The target was an SCP-2 sterol transfer family protein from Collinsella.

Target sequence: MRELFDARAVLFQSEDEGESLCIECAATREGGLAVLQESDGPLTLWCFEESPHRIETEVAPEDMGALLVHFRADNAGMLPAMLRMRFTGHESGQRIRRMLRGLQVPYRVYENAPVR

Starting nanobody, numbered sequentially: QVQLQESGGGLVQAGGSLRLSCAASGTDISRWYTGWYRQAPGKERELVAGINRRGSTYYADSVKGRFTISRDNAKNTVYLQMNSLKPEDTAVYYCAVGGRGSFLKYGSDAYWGQGTQVTVSS

The two are predicted to dock like this:
């Protein structure tokens, strides 16, 4: 079977008492990495005055080098599955950002997932 | 650098009161939410009360009517007034200040204090 590289992976998903959280990572078309966190529910609305609320961490394609070396990955498309093996749980986004800082990989965080 | 310091815990008889304080430095607590969480031995940490940037409050059902959260922006401090305390309120109480990427239910991606012990004897 030819494997379809699934350029995305769910790192954490929960739903409890009408409150949901999903953390997902994906390779971008351009060869970068995105980590998306979305929460939805009454506590989210109370806290951020909007629901759903989204946070996106992005690594630009030109900044991916050290990350690919660290995982011994041939391309960004391999990373989501590899990240899912190490980064699960509700703190996955924070833990990935900590790893990126330790590897000196630049990243940006967007609260409203803007086009960038 | 964000630092949070809880104080005000201690031993109290059932029916008594305590007031917890969470003094923050390195951030303006009015920008996001502050939550009080508690963790009893062998239990998962739970959100007890919160106050968001607009001053709107949240309380867990188990503490409604007995606990009051408040914030003093000038002192950069959040308080938890705990009245009518019960033995089941015994726990370490933590304050946490949310930031970008926080998820309230678990206190994900938040700055945490070191905690203060509250013990309620019968």
């Amino acid at each position: 079977m030819r494997e379809l590289f699934d350029a995305r992976a769910v790192l954490f998903q929960s739903e409890d008492e009408g409150e949901s959280l999903c953390i997902e990572c994906a390779a971008t078309r351009e060869g970068g990495l995105a980590v998306l966190q979305e929460s939805d529910g009454p506590l989210t609305l109370w806290c951020f005055e909007e629901s759903p609320h989204r946070i996106e961490t992005e690594v630009a394609p030109e900044d991916m080098g050290a990350l690919l070396v660290h995982f011994r990955a041939d391309n960004a498309g391999m990373l989501p599955a590899m990240l899912r093996m190490r980064f699960t749980g509700h703190e996955s986004g924070q833990r990935i950002r900590r790893m990126l800082r330790g590897l000196q990989v630049p990243y940006r965080v967007y609260e409203n997932a803007p086009v960038r | 650098q964000v630092q949070l310091q809880e104080s005000g815990g201690g031993l109290v008889q059932a029916g008594g009161s305590l007031r917890l304080s969470c003094a923050a430095s390195g951030t303006d607590i009015s920008r996001w939410y502050t939550g009080w969480y508690r963790q009893a031995p062998g239990k998962e940490r739970e959100l007890v009360a919160g106050i968001n940037r607009r001053g709107s409050t949240y309380y867990a059902d188990s503490v409604k009517g007995r606990f009051t959260i408040s914030r003093d922006n000038a002192k950069n401090t959040v308080y938890l007034q705990m009245n009518s305390l019960k033995p089941e309120d015994t726990a370490v109480y933590y304050c946490a200040v949310g930031g970008r990427g926080s998820f309230l239910k678990y206190g994900s991606d938040a700055y945490w204090g070191q905690g203060t012990q509250v013990t309620v004897s019968s």

Nothing was measured here: all structures and outcomes were computational predictions.

## Trial 1: Y33H/D109A

The Y33H/D109A variant's predicted affinity for the target decreased. In the binder's CDR1, Y33 had rested against target W46 and C47, while D109 in CDR3 had made a backbone hydrogen bond with target Q94 and a salt bridge with R97. The variant could not be placed reliably, so the smaller ring or the missing charge may have been responsible. The starting design remained the running best.

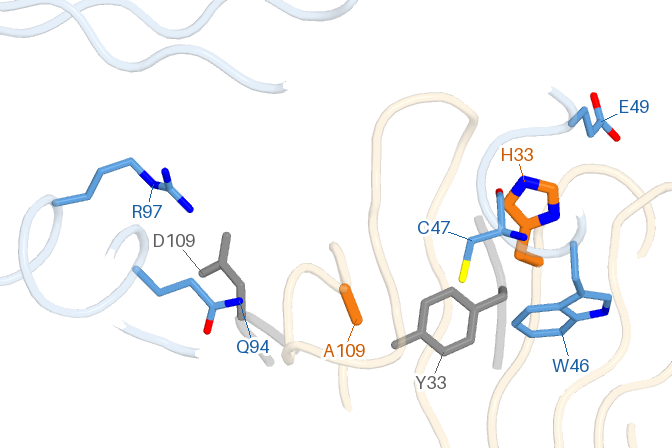
Y33H/D109A, with old side chains in gray, new ones in orange, and target W46, C47, E49, Q94 and R97 in blue. Throughout, dashed lines are the polar contacts of just the one model drawn; some don't hold up in repeat predictions, and the text doesn't count them.

## Trial 2: S102T/S108D

S102T/S108D gave a predicted affinity gain and became the running best. In CDR3, T102 gave up serine's faint contact with target Q37 and F48. S108 had hydrogen-bonded to target H90, whereas D108 only grazed target Q94. Other interactions disappeared too, so the contacts did not explain the gain.

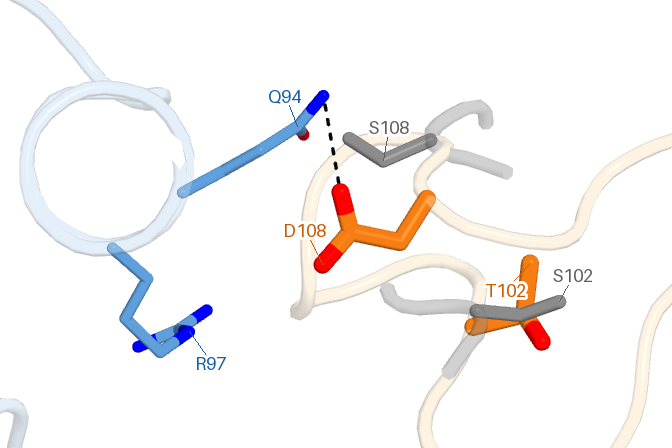
S102T/S108D near target Q94 and R97, with the old binder overlaid on the new pose.

## Trial 3: I51V/R54M/Y106Q

The sequence containing I51V/R54M/Y106Q was predicted to bind far more loosely than the running best. The changes removed the charge that paired CDR2's R54 with target E49 and the ring that Y106 laid against target H90; I51 had only brushed target W46. No dependable pose emerged to help separate their effects.

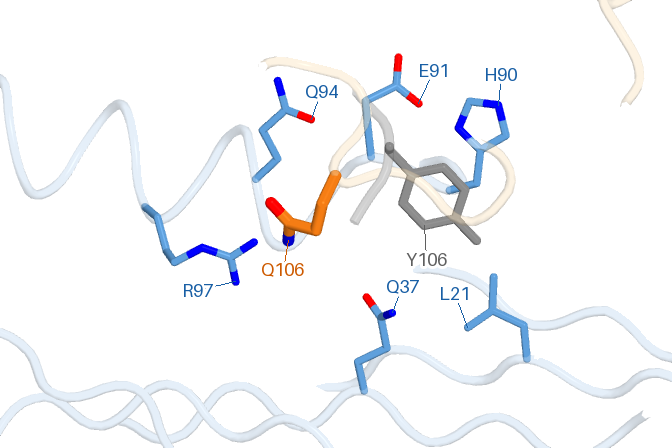
Y106Q overlaid on the earlier pose, near target L21, H90 and Q94.

## Trial 4: D28T/R53T/F103Y

The D28T/R53T/F103Y variant's predicted affinity increased, making it the running best. Binder positions 28 and 53 made no stable contact before or after. F103 had also lacked one in the previous running best, but in a shifted pose Y103 nestled against target E19, L21, S39, L43 and F48 and hydrogen-bonded to E19. Its added hydroxyl plausibly anchored the ring, although this change was not tested alone.

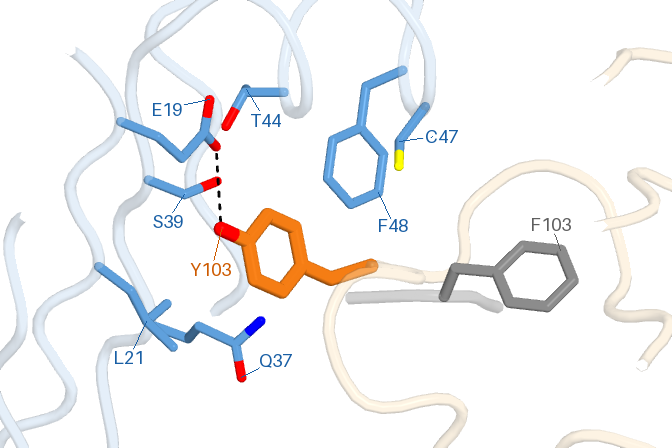
F103Y among target residues including E19, L21, S39 and F48.

## Trial 5: S56V/Y58M

S56V/Y58M led to a predicted affinity loss and was dropped. In CDR2, V56 kept the backbone hydrogen bond to target W46. Y58 had covered target L43 and W46, but M58 retained only W46, suggesting that a flexible chain fitted this helical surface less well than tyrosine.

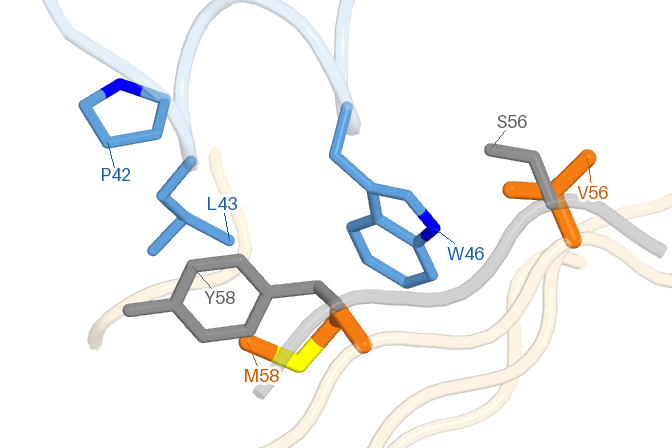
S56V/Y58M beside target P42, L43 and W46.

## Trial 6: T102S/Y103F/D109N

The sequence containing T102S/Y103F/D109N was predicted to bind far more loosely than the running best. Without the hydroxyl, F103 left the site around target E19 and lay against target W46. Binder positions 102 and 109 had made only marginal contacts, so the displaced ring seemed the likeliest cause.

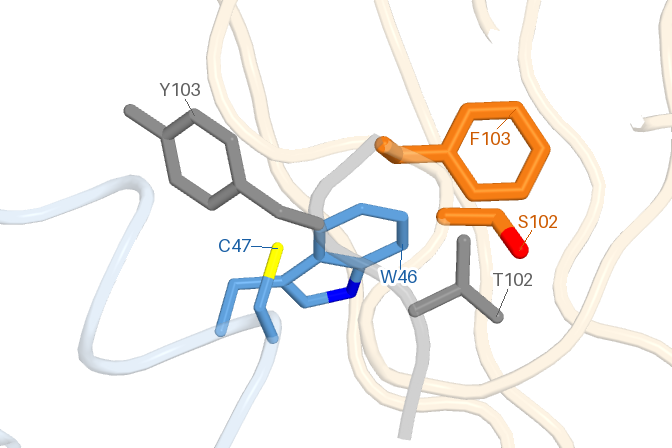
T102S/Y103F near target W46 and C47, with the old binder overlaid on the new pose.

## Trial 7: I51M/R54H/Y58L

The I51M/R54H/Y58L variant's computed affinity fell far below that of the running best. H54 replaced the salt bridge to target E49 with a hydrogen bond, L58 kept target W46 but lost L43, and M51 stayed peripheral. Histidine is mostly uncharged and leucine offers less surface than tyrosine, so both may have contributed.

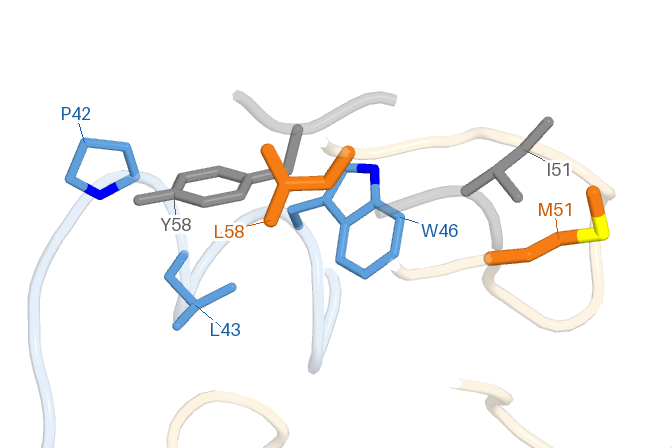
I51M/Y58L beside target P42, L43 and W46.

## Trial 8: G50P/G101A/Y106Q

G50P/G101A/Y106Q brought a large predicted affinity loss and was discarded. Binder G50 had skimmed target W46, G101 had skimmed target C47, F48 and E111, and Y106 had leaned on target F12 and H90. The variant had no trustworthy pose. Replacing the glycines may have strained the backbone, and glutamine could not supply aromatic packing.

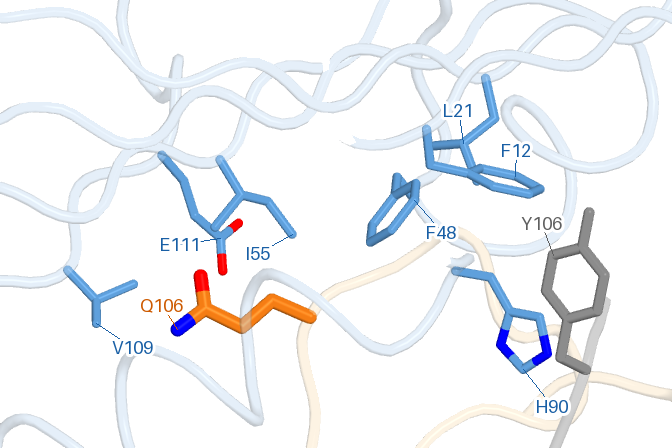
Y106Q overlaid on the earlier pose, near target F12, L21 and H90.

## Trial 9: G50F/T102W/D108S

The sequence containing G50F/T102W/D108S was predicted to bind far more loosely than the running best. D108 had by now settled against target E91 and Q94, hydrogen-bonding to H90, while G50 and T102 lightly touched the target's W46–F48 stretch. Large rings might have crowded that helix, but the new pose was too uncertain to tell.

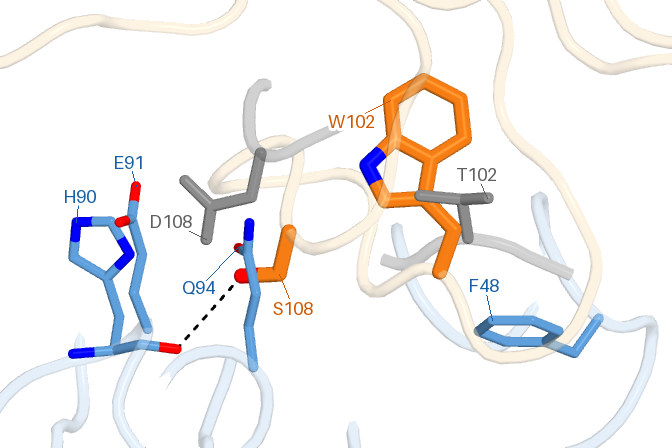
T102W/D108S with target F48, H90, E91 and Q94.

## Trial 10: S56N/Y103T

The S56N/Y103T variant's predicted affinity decreased sharply, and the running best stood. N56 preserved the backbone hydrogen bond to target W46. The pose moved, however, and T103 merely grazed target Q94. Threonine has a hydroxyl too, but probably lacked the reach and surface to span target E19, L21 and F48.

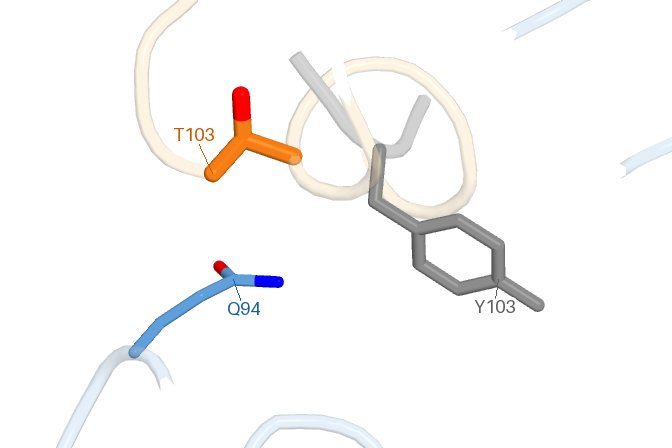
Y103T near target Q94, with the old binder overlaid on the new pose.

## Trial 11: G50R/I51V

G50R/I51V produced a large predicted affinity loss and was not kept. Both original CDR2 residues had made only glancing contact with target W46, and the variant could not be positioned convincingly. Proline, phenylalanine and arginine at binder position 50 had all accompanied large losses, hinting that glycine was needed, though none was tested alone.

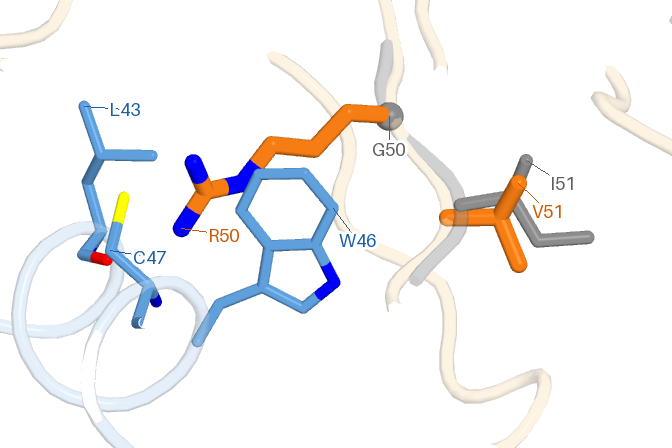
G50R/I51V overlaid on the earlier pose, near target L43, W46 and C47.

## Trial 12: T102S/Y103F/D108T

The sequence containing T102S/Y103F/D108T was predicted to bind far more loosely than the running best. In an altered pose, F103 again abandoned the target's E19 site for W46, S102 had no lasting contact, and T108 lacked aspartate's hydrogen bond to target H90. This supported a role for the Y103 hydroxyl, although T102S accompanied Y103F both times.

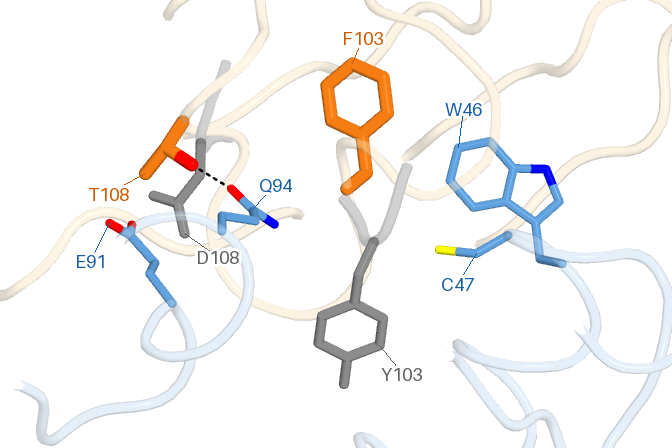
Y103F/D108T near target W46, C47, E91 and Q94, with the old binder overlaid on the new pose.

## Trial 13: Y33I/Y106D

The Y33I/Y106D variant's modelled affinity decreased relative to the running best. I33 kept target W46 but traded C47 for E49, and D106 met target Q94 instead of F12 and H90. The binder shifted, losing the bond between its Y103 and target E19. A short, charged side chain was probably a poor partner for the target's aromatic rings.

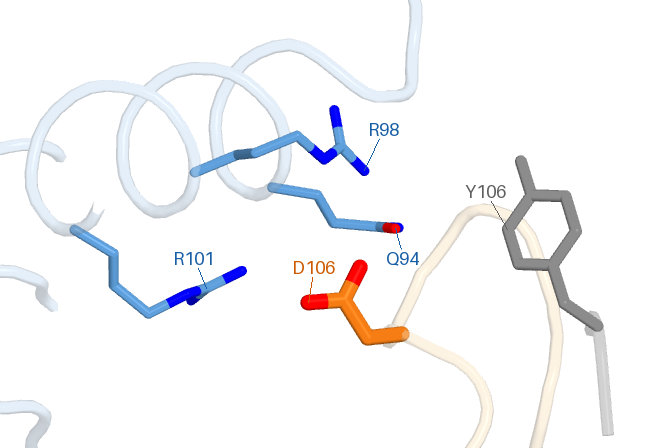
Y106D near target Q94, R98 and R101, with the old binder overlaid on the new pose.

## Trial 14: Y58F/T102I

Y58F/T102I resulted in a large predicted affinity loss and was set aside. F58 still covered target L43 and W46, and I102, like threonine, just reached target C47 and F48. Each change removed a hydroxyl, but the unchanged contacts offered no explanation.

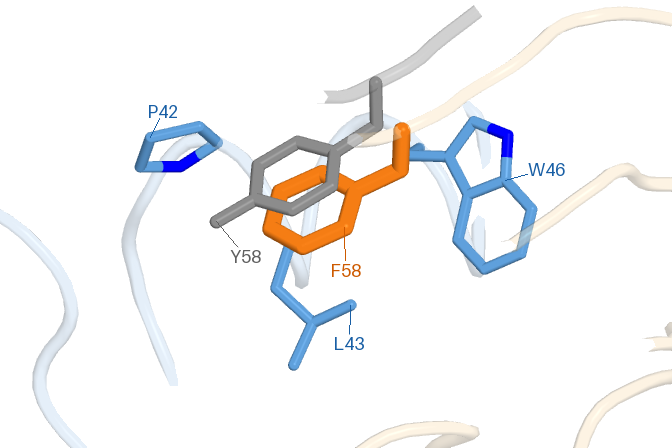
Y58F beside target P42, L43 and W46.

## Trial 15: Y33R/T34M

The sequence containing Y33R/T34M was predicted to bind far more loosely than the running best. R33 stayed against target W46 and C47 and hydrogen-bonded to the C47 backbone, while M34 lost a faint contact with target W46. The cost may have been indirect, since binder Y106 separated from target F12, and D108 from target Q94.

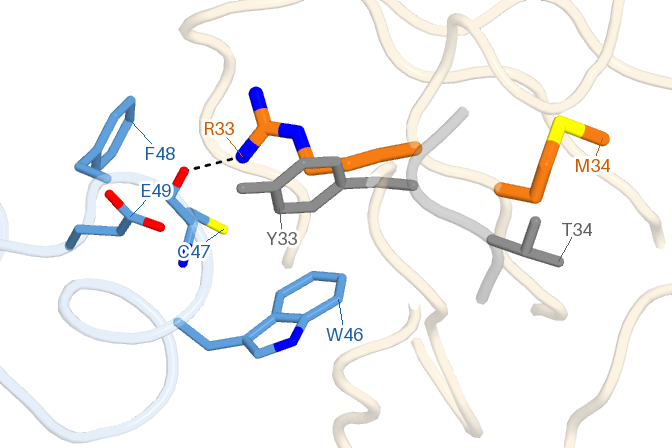
Y33R/T34M beside target W46, C47, F48 and E49.

## Trial 16: N52T/G98A/L104M

The N52T/G98A/L104M variant's predicted affinity increased, and it became the running best. Like their predecessors, T52 rested on target W46, M104 lay against target W46 and C47, and A98 made no stable contact. Binder D108 lost its packing against target Q94. The contacts did not explain the gain, though a closer fit or a stiffer CDR3 was possible.

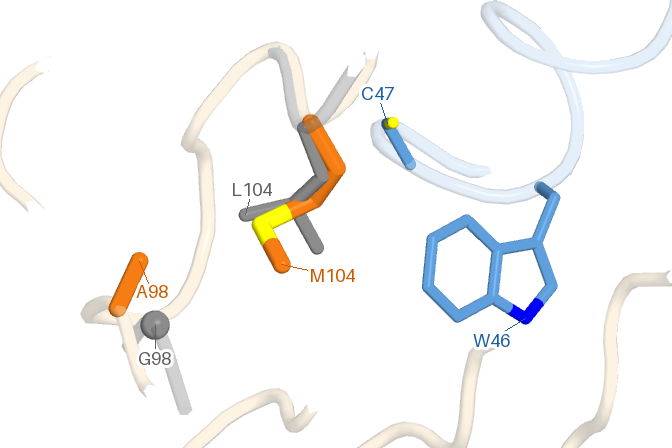
G98A/L104M with target W46 and C47.

## What the predictions favored

The overall best carried S102T/S108D, D28T/R53T/F103Y and N52T/G98A/L104M. Its interface was confidently modelled, and it was predicted to bind far more tightly than the starting design.

Final sequence: QVQLQESGGGLVQAGGSLRLSCAASGTTISRWYTGWYRQAPGKERELVAGITTRGSTYYADSVKGRFTISRDNAKNTVYLQMNSLKPEDTAVYYCAVAGRGTYMKYGDDAYWGQGTQVTVSS

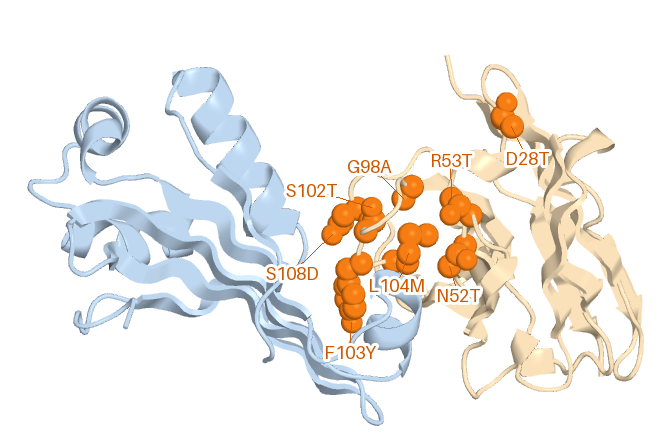
The final complex, with the target in pale blue, the binder in pale orange, and side chains that differ from the start as orange spheres.

The predictions favored a binder that covered the target's L43–F48 helical stretch with aromatic and other uncharged side chains: Y33, T52, Y58 and M104. Framework L47 and CDR3's K105 added packing against target L43, and binder position 56 supplied a backbone hydrogen bond to target W46. Around this core, the preferred design had a positive R54 for target E49, Y103 to combine ring packing with a hydrogen bond to target E19, and Y106 against target F12 and H90 with a hydrogen bond to S14. Binder D108 hydrogen-bonded to target H90 despite the like charge of nearby target E91.

The predictions disfavored replacing binder tyrosines 33, 58, 103 or 106, even with phenylalanine at 58 or 103, as well as removing the charge at 54 or substituting glycine 50. Because every trial combined changes, these preferences remained inferences about the individual positions.